# Design review: a helical minibinder against a bacterial CRM domain

The target is a bacterial CRM domain-containing protein, a member of a family known for binding RNA. The site combines a helical face, carrying acidic and nonpolar side chains, with neighbouring loops. The binder is an 81-residue minibinder that meets it mainly through the first of two helices.

Target sequence: MTGKQKRHLRTMAHTLKPVVNLGKHGLSSETKNEIDTQLLEHELIKLKVLDSCPISKKECADLLKQENSLEVVQIIGKTLTLYCPHPEEPKIELPSA

Starting binder sequence: SDDDDPNETPRERRIRRLRKEANGHFFKIRLLVLVMKRKVKKMIAEGKSGEEIAEAVREILERMEEHLKKAIEHIKEMAAQ

Predicted complex (target, then binder):
């Protein structure tokens, strides 16, 4: 993904509210399933890493990058912005390179 | 970000990239399972026949197989390092 495409996604994400909270259970299987569902529905989402989360926002981002192979587009404060195009019918149009 | 390990050899870097690519295909397969479940639910609600539903499922399984083949290719390349 190019820097231009990432900037486009960050602009789209600016007004989004977090749809998943990572709390005391961290990246449990239930939380990962919810993230998958939200990505399938919206392609571009925000997560909030709550103070009760046992792992840091950096560790969360690293795990999500490795285990899920999705894009972590932005990390600001306690918020992670994630992107994954729908595998069959992508909805978000990215600018050309 | 932990993108690079300064002690990582070129071989280790290649294995890490191949693993990430294989995991990307497994992730797509996981999402396609959700797509399939949603489509079946919708087609049942629309009154589609079992044969129509089976055909739609088969089409999605073909996409999953494509990803699985690519993941296997990456795994074979990792083993050849």

All structures and binding changes described here are computed, and none is measured in the lab.

In the starting model, the binder's K20 and G24 make backbone hydrogen bonds to target S69, and its F27 rests against target N68, L70 and C84. Further along helix 1, L31, L32, L34 and V35 cover target D36, L40, P87 and E88, while R30 and R38 form salt bridges with target D36 and E41. Outside this helix, binder D3 pairs with target K65, and binder R63 lies against target E88.

Each step edits the reference, meaning the best design so far, and is compared with it. All edits are to the binder.

## The margins of the interface

Step 1 is E21→A, which on a quick pass through the prediction seems binding-neutral. This helix 1 position has no lasting contact with the target as either glutamate or alanine. Binder R38 stops packing against target L40 in this model, at no apparent cost. The starting design remains the reference.

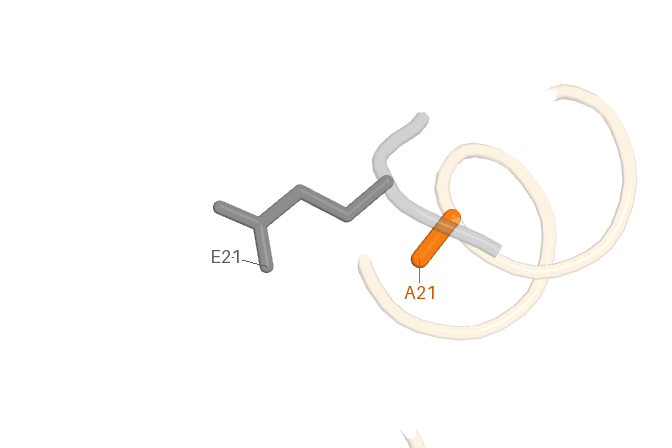
E21→A, with no target residue near enough to draw; close-ups show the old side chain in gray, the new one in orange and target residues in blue. Only one of the repeated predictions is pictured each time, with dashes for its possible hydrogen bonds; a bond that most other predictions lack is treated as absent in the text.

Step 2 is K28→M. According to the prediction, it makes the binder no better or worse at holding the target. The lysine, in the middle of helix 1, only grazes target C84, P85 and P87, and the uncharged methionine is similarly loose against S69, C84 and P87. The edit is not kept.

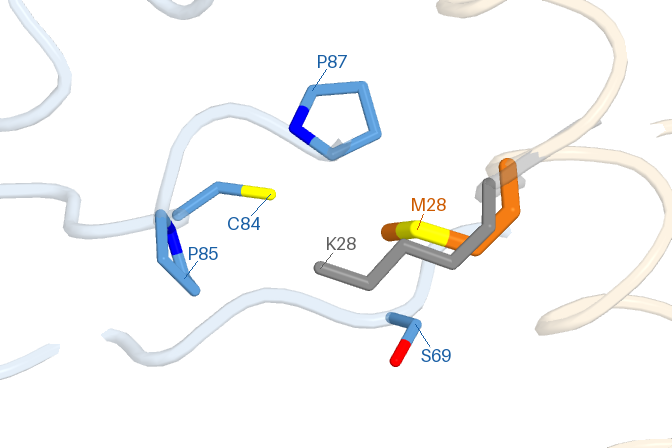
K28→M beside target S69, C84, P85 and P87.

Step 3 is D2→E, and if it were made, predicted binding would probably be untouched. The edit lengthens an acidic side chain in the N-terminal loop, but neither version engages the target steadily. The reference keeps D2.

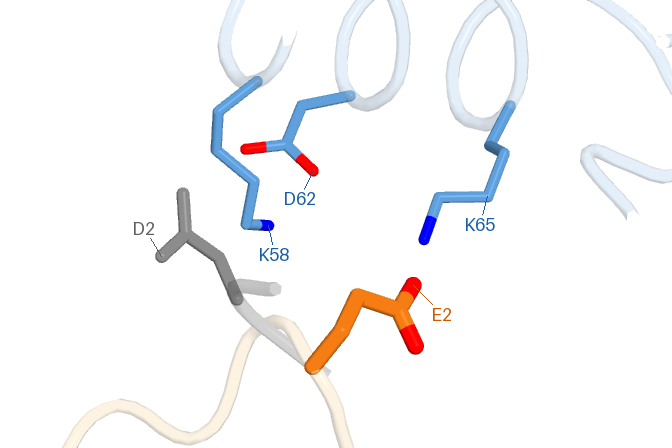
D2→E with target K58, D62 and K65.

## The contact face of helix 1

Step 4 puts R38→A in the binder, giving what is predicted to be a poorer binder than the reference. The arginine lies against target L40 and forms a salt bridge with E41, and with alanine the model cannot place the binder reliably. Since the L40 contact lapses harmlessly in step 1, the charge pair is plausibly the more important loss. R38 stays.

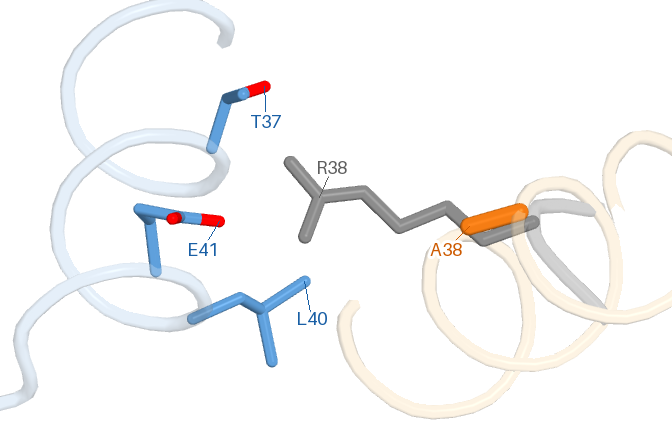
R38→A with target T37, L40 and E41.

Step 5 is N23→K + F27→M + L32→K, which is expected to bind worse than the reference. The variant has no dependable binding position, so only the old contacts are informative. N23 brushes target Q66 and S69, F27 sits against N68, L70 and C84, and L32 covers P87 and E88. Trading a ring for a flexible chain could loosen the fit, as could placing a charge beside the proline, but the effects cannot be separated. All three edits are dropped.

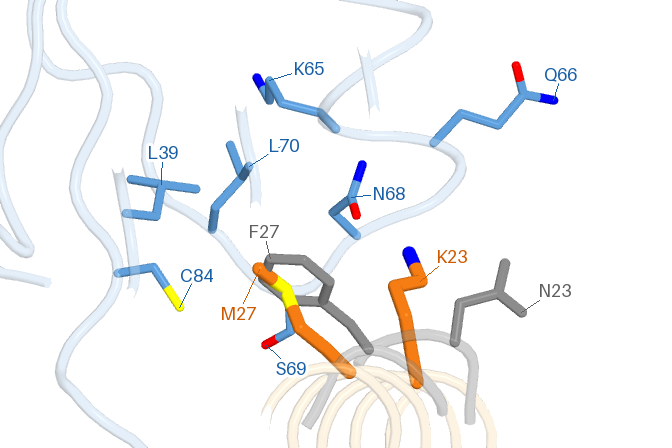
F27→M and N23→K with target L39, K65, Q66, N68, S69, L70 and C84.

Step 6 is F27→H + L31→E + L34→F, and a first look at the prediction suggests that it hurts binding badly. No convincing complex emerges. In the reference, L31 lies against target D36 and P87, so a glutamate there would bring like charges together. Histidine also makes position 27 more polar, and phenylalanine adds bulk where L34 meets target D36. Any of these could contribute, and none is carried forward.

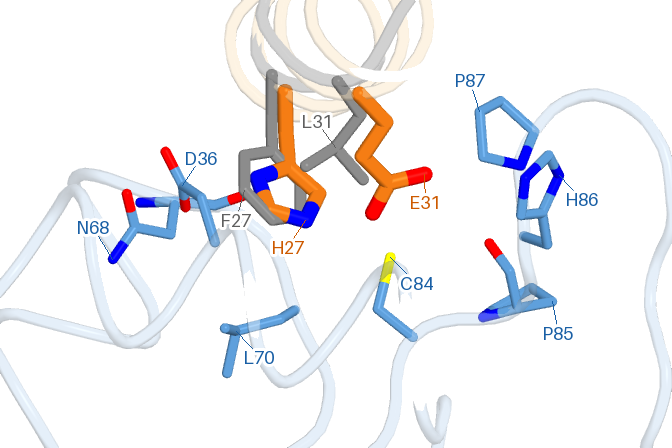
F27→H and L31→E, laid onto the earlier design's pose, with target D36, N68, L70, C84, P85, H86 and P87.

Step 7 is K20→A, which by the prediction leaves the binder holding the target about as well as before. The backbone hydrogen bond to target S69 survives with alanine, so that bond does not need the lysine side chain. The reference is unchanged.

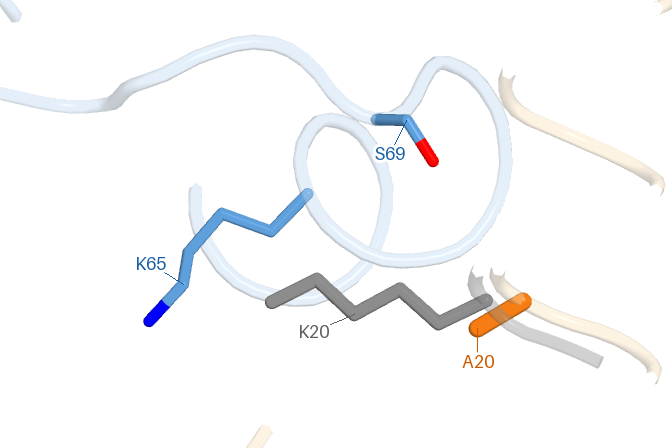
K20→A near target K65 and S69.

## Around the target's H86–E89 loop

Step 8 is E21→A + K28→M + V35→Y. With these edits, predicted binding would probably be improved. V35 reaches only target L40, whereas the tyrosine lies against L40, H86 and E88, spanning the target's helix and loop. M28 now settles on target P87, and A21 stays clear of the target. Elsewhere, binder L34 gains contact with target T37, and binder R38 loses its packing on L40.

The edits at 21 and 28 are each neutral alone, which makes the broad tyrosine ring the likeliest source of the gain. It is not tested alone, however, and may work together with M28. This design becomes the reference, with all three edits.

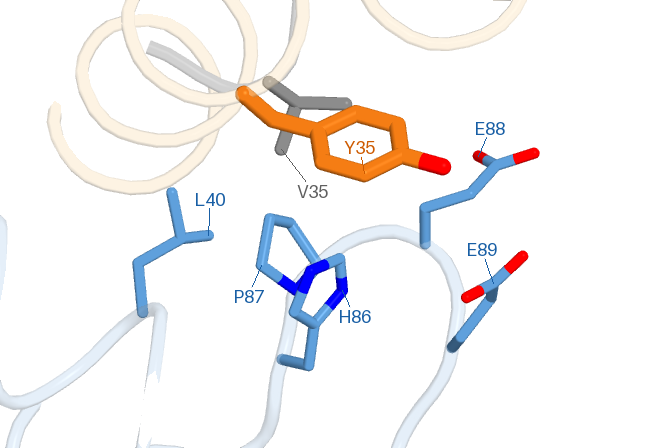
V35→Y with target L40, H86, P87, E88 and E89.

Step 9 places R63→K in helix 2, and the result is computed to be on par with the reference. The arginine rests against target E88, while the shorter lysine only skims it. Close packing here seems to matter little, and R63 is retained.

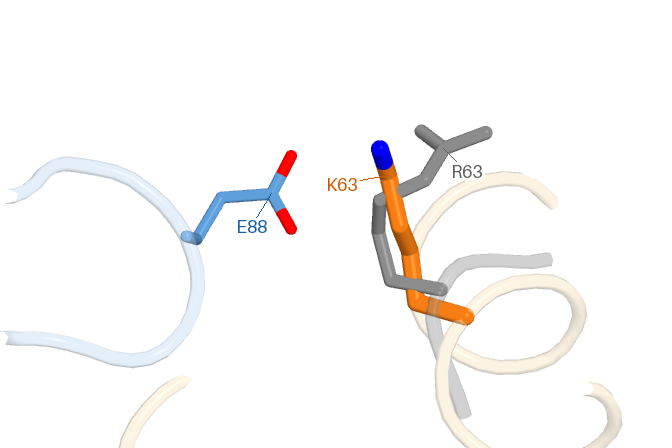
R63→K beside target E88.

Step 10 is S1→N + M28→F + Y35→K. Relative to the reference, it is predicted to bind far worse, and the model finds no trustworthy placement. S1 makes only glancing contact with target K65, but M28 covers P87 and Y35 covers L40, H86 and E88. Lysine might seem suited to the acidic loop, yet it lacks the ring's flat surface, and a rigid phenylalanine may fit poorly against the proline. These explanations remain untested individually, and the edits are discarded.

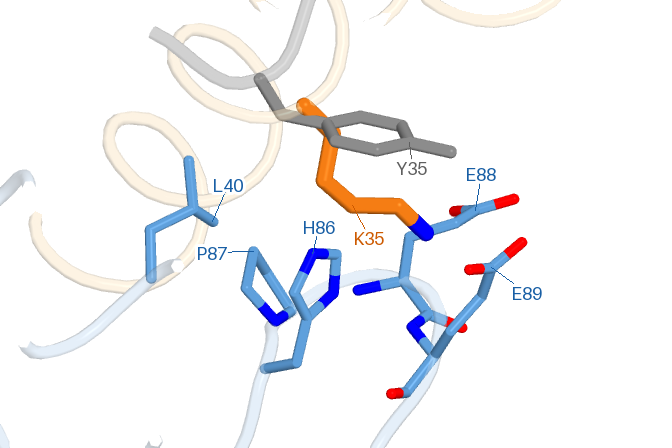
Y35→K, laid onto the earlier design's pose, with target L40, H86, P87, E88 and E89.

## The centre of the interface

Step 11 is L31→W, which at first pass seems to damage predicted binding severely. The leucine fits between target D36 and P87, and with tryptophan the complex is no longer modelled with confidence. As a lone edit, this shows that position 31 is sensitive. The likely reason is that the space cannot take a bulky double ring. L31 stays.

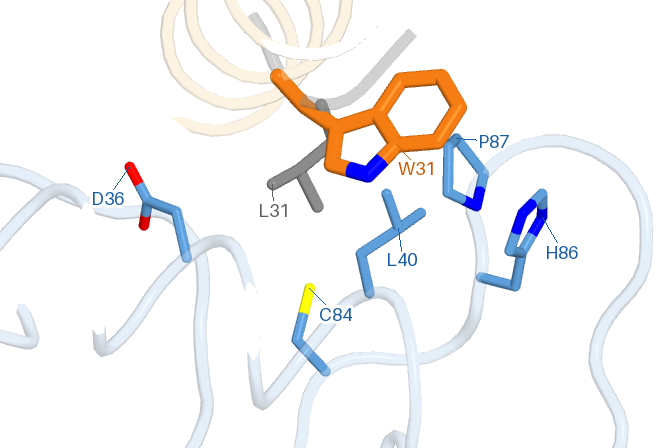
L31→W among target D36, L40, C84, H86 and P87.

Step 12 is G24→F + L31→A + L32→F. According to the prediction, it makes the binder much worse at holding the target, with no settled arrangement of the two chains. G24 sits just at target S69, where a large ring could push the helix away. Alanine would remove most of L31's surface against D36 and P87, and phenylalanine changes the shape that L32 presents to P87. The cause cannot be assigned to one edit, and the reference stands.

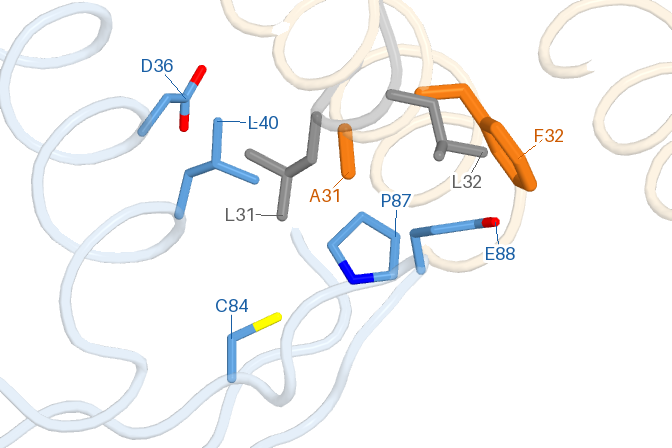
L31→A and L32→F, laid onto the earlier design's pose, with target D36, L40, C84, P87 and E88.

Step 13 is F27→L, and if it were made, modelled binding would probably be greatly improved. In the reference, the phenylalanine contacts target N68, S69, L70 and C84. The leucine keeps L70 and C84 and exchanges the others for E67.

The surrounding contacts shift as well. Binder K20 now lies against target Q66 and forms a backbone-to-backbone hydrogen bond with N68, while binder N23 hydrogen-bonds to the backbone of Q66. In return, binder R30 gives up its hydrogen bond to N68, and binder L34 loses contact with T37 and L40.

A reasonable inference is that the compact, branched leucine preserves the nonpolar contact while letting this target loop settle more favorably against helix 1. Smaller size may not be enough, since methionine and histidine here belong to poorer variants, although other edits accompany both. The design with L27 becomes the reference.

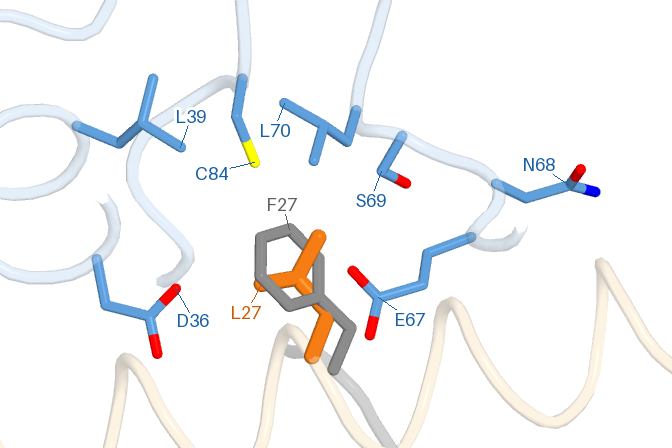
F27→L with target D36, L39, E67, N68, S69, L70 and C84.

## Helix 2 and nearby positions

Step 14 introduces E66→M in the binder, which is expected to be on par with the reference. Neither side chain at this helix 2 position makes sustained contact with the target, so removing the charge has little to act on. The edit is not adopted.

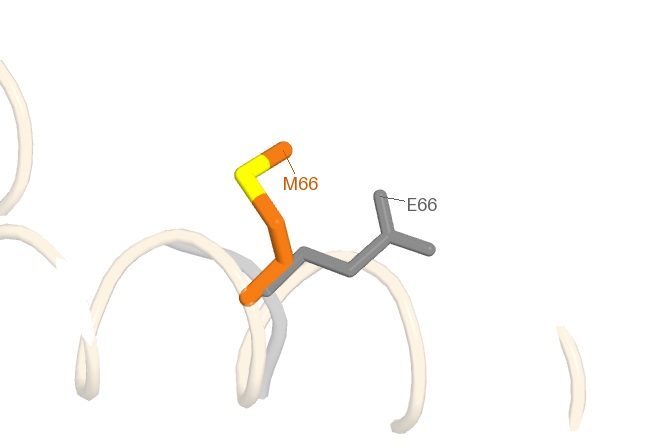
E66→M, with no target residue near enough to draw.

Step 15 is V33→I + R63→K + I75→V, which in the prediction probably binds the same as the reference. Position 33 in helix 1 and position 75 in helix 2 stay off the target before and after. K63 keeps the packing against target E88 and adds a salt bridge to it, without an evident benefit. None of the edits is kept.

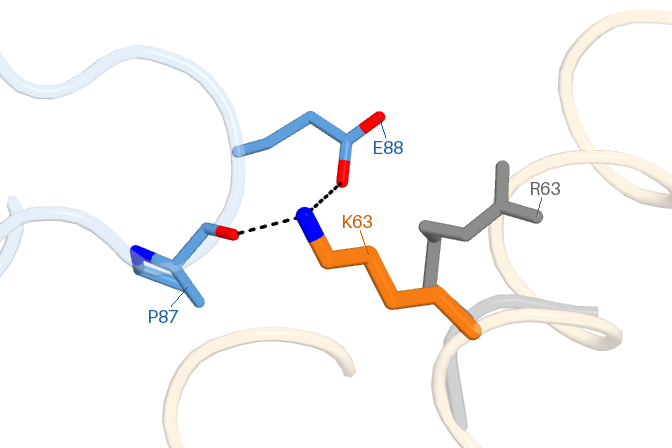
R63→K with target P87 and E88.

Step 16 is R63→K alone, and on a quick pass it seems neutral for predicted binding. The lysine again lies against target E88 and forms the salt bridge, so the companion edits in step 15 were probably not hiding a gain. A charge pair at the rim may add little because water competes for both partners. R63 remains.

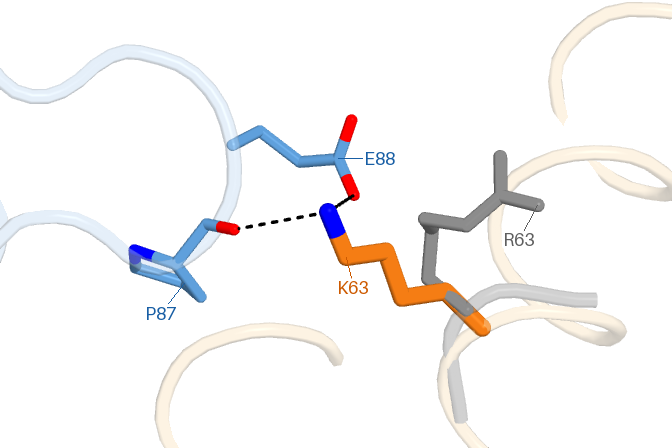
R63→K on its own, beside target P87 and E88.

## What the target wants from a binder

The best design is the one from step 13, carrying E21→A + F27→L + K28→M + V35→Y. It is predicted to bind far better than the starting design, and its interface is modelled with confidence.

Final binder sequence: SDDDDPNETPRERRIRRLRKAANGHFLMIRLLVLYMKRKVKKMIAEGKSGEEIAEAVREILERMEEHLKKAIEHIKEMAAQ

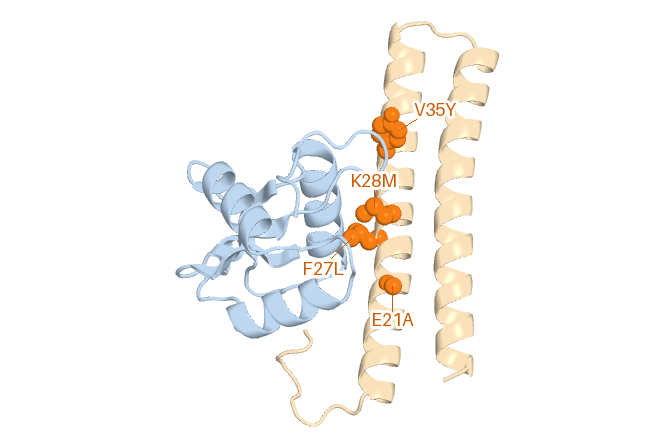
The whole final complex, with the target in pale blue, the binder in pale orange and the side chains that differ from the start as orange spheres.

The predictions favor a closely fitted nonpolar stripe along binder helix 1. The clearest preferences are leucine at 27, against target E67, L70 and C84, and leucine at 31, against target D36, L40 and P87. M28 and L32 continue the stripe over P87, and L34 rests on D36. At 35, the combined evidence favors tyrosine, which in the final model spans target L40, H86, E88 and E89 and hydrogen-bonds to E89.

Polar contacts frame this stripe. Binder R38 pairs with target E41 and is worth preserving. Binder R30 pairs with target D36 and E67, and binder K20 and N23 hydrogen-bond to the target backbone at N68 and Q66, though their contribution in the final design is untested. Binder positions 2, 21, 33, 66 and 75 tolerate the edits tried, and 63 accepts either arginine or lysine.

The predictions argue most directly against tryptophan at 31, alanine at 38 and a return to phenylalanine at 27. With less certainty, because the edits come in groups, they also discourage charged residues at 31, 32 and 35, alanine at 31, and phenylalanine at 24, 28, 32 or 34.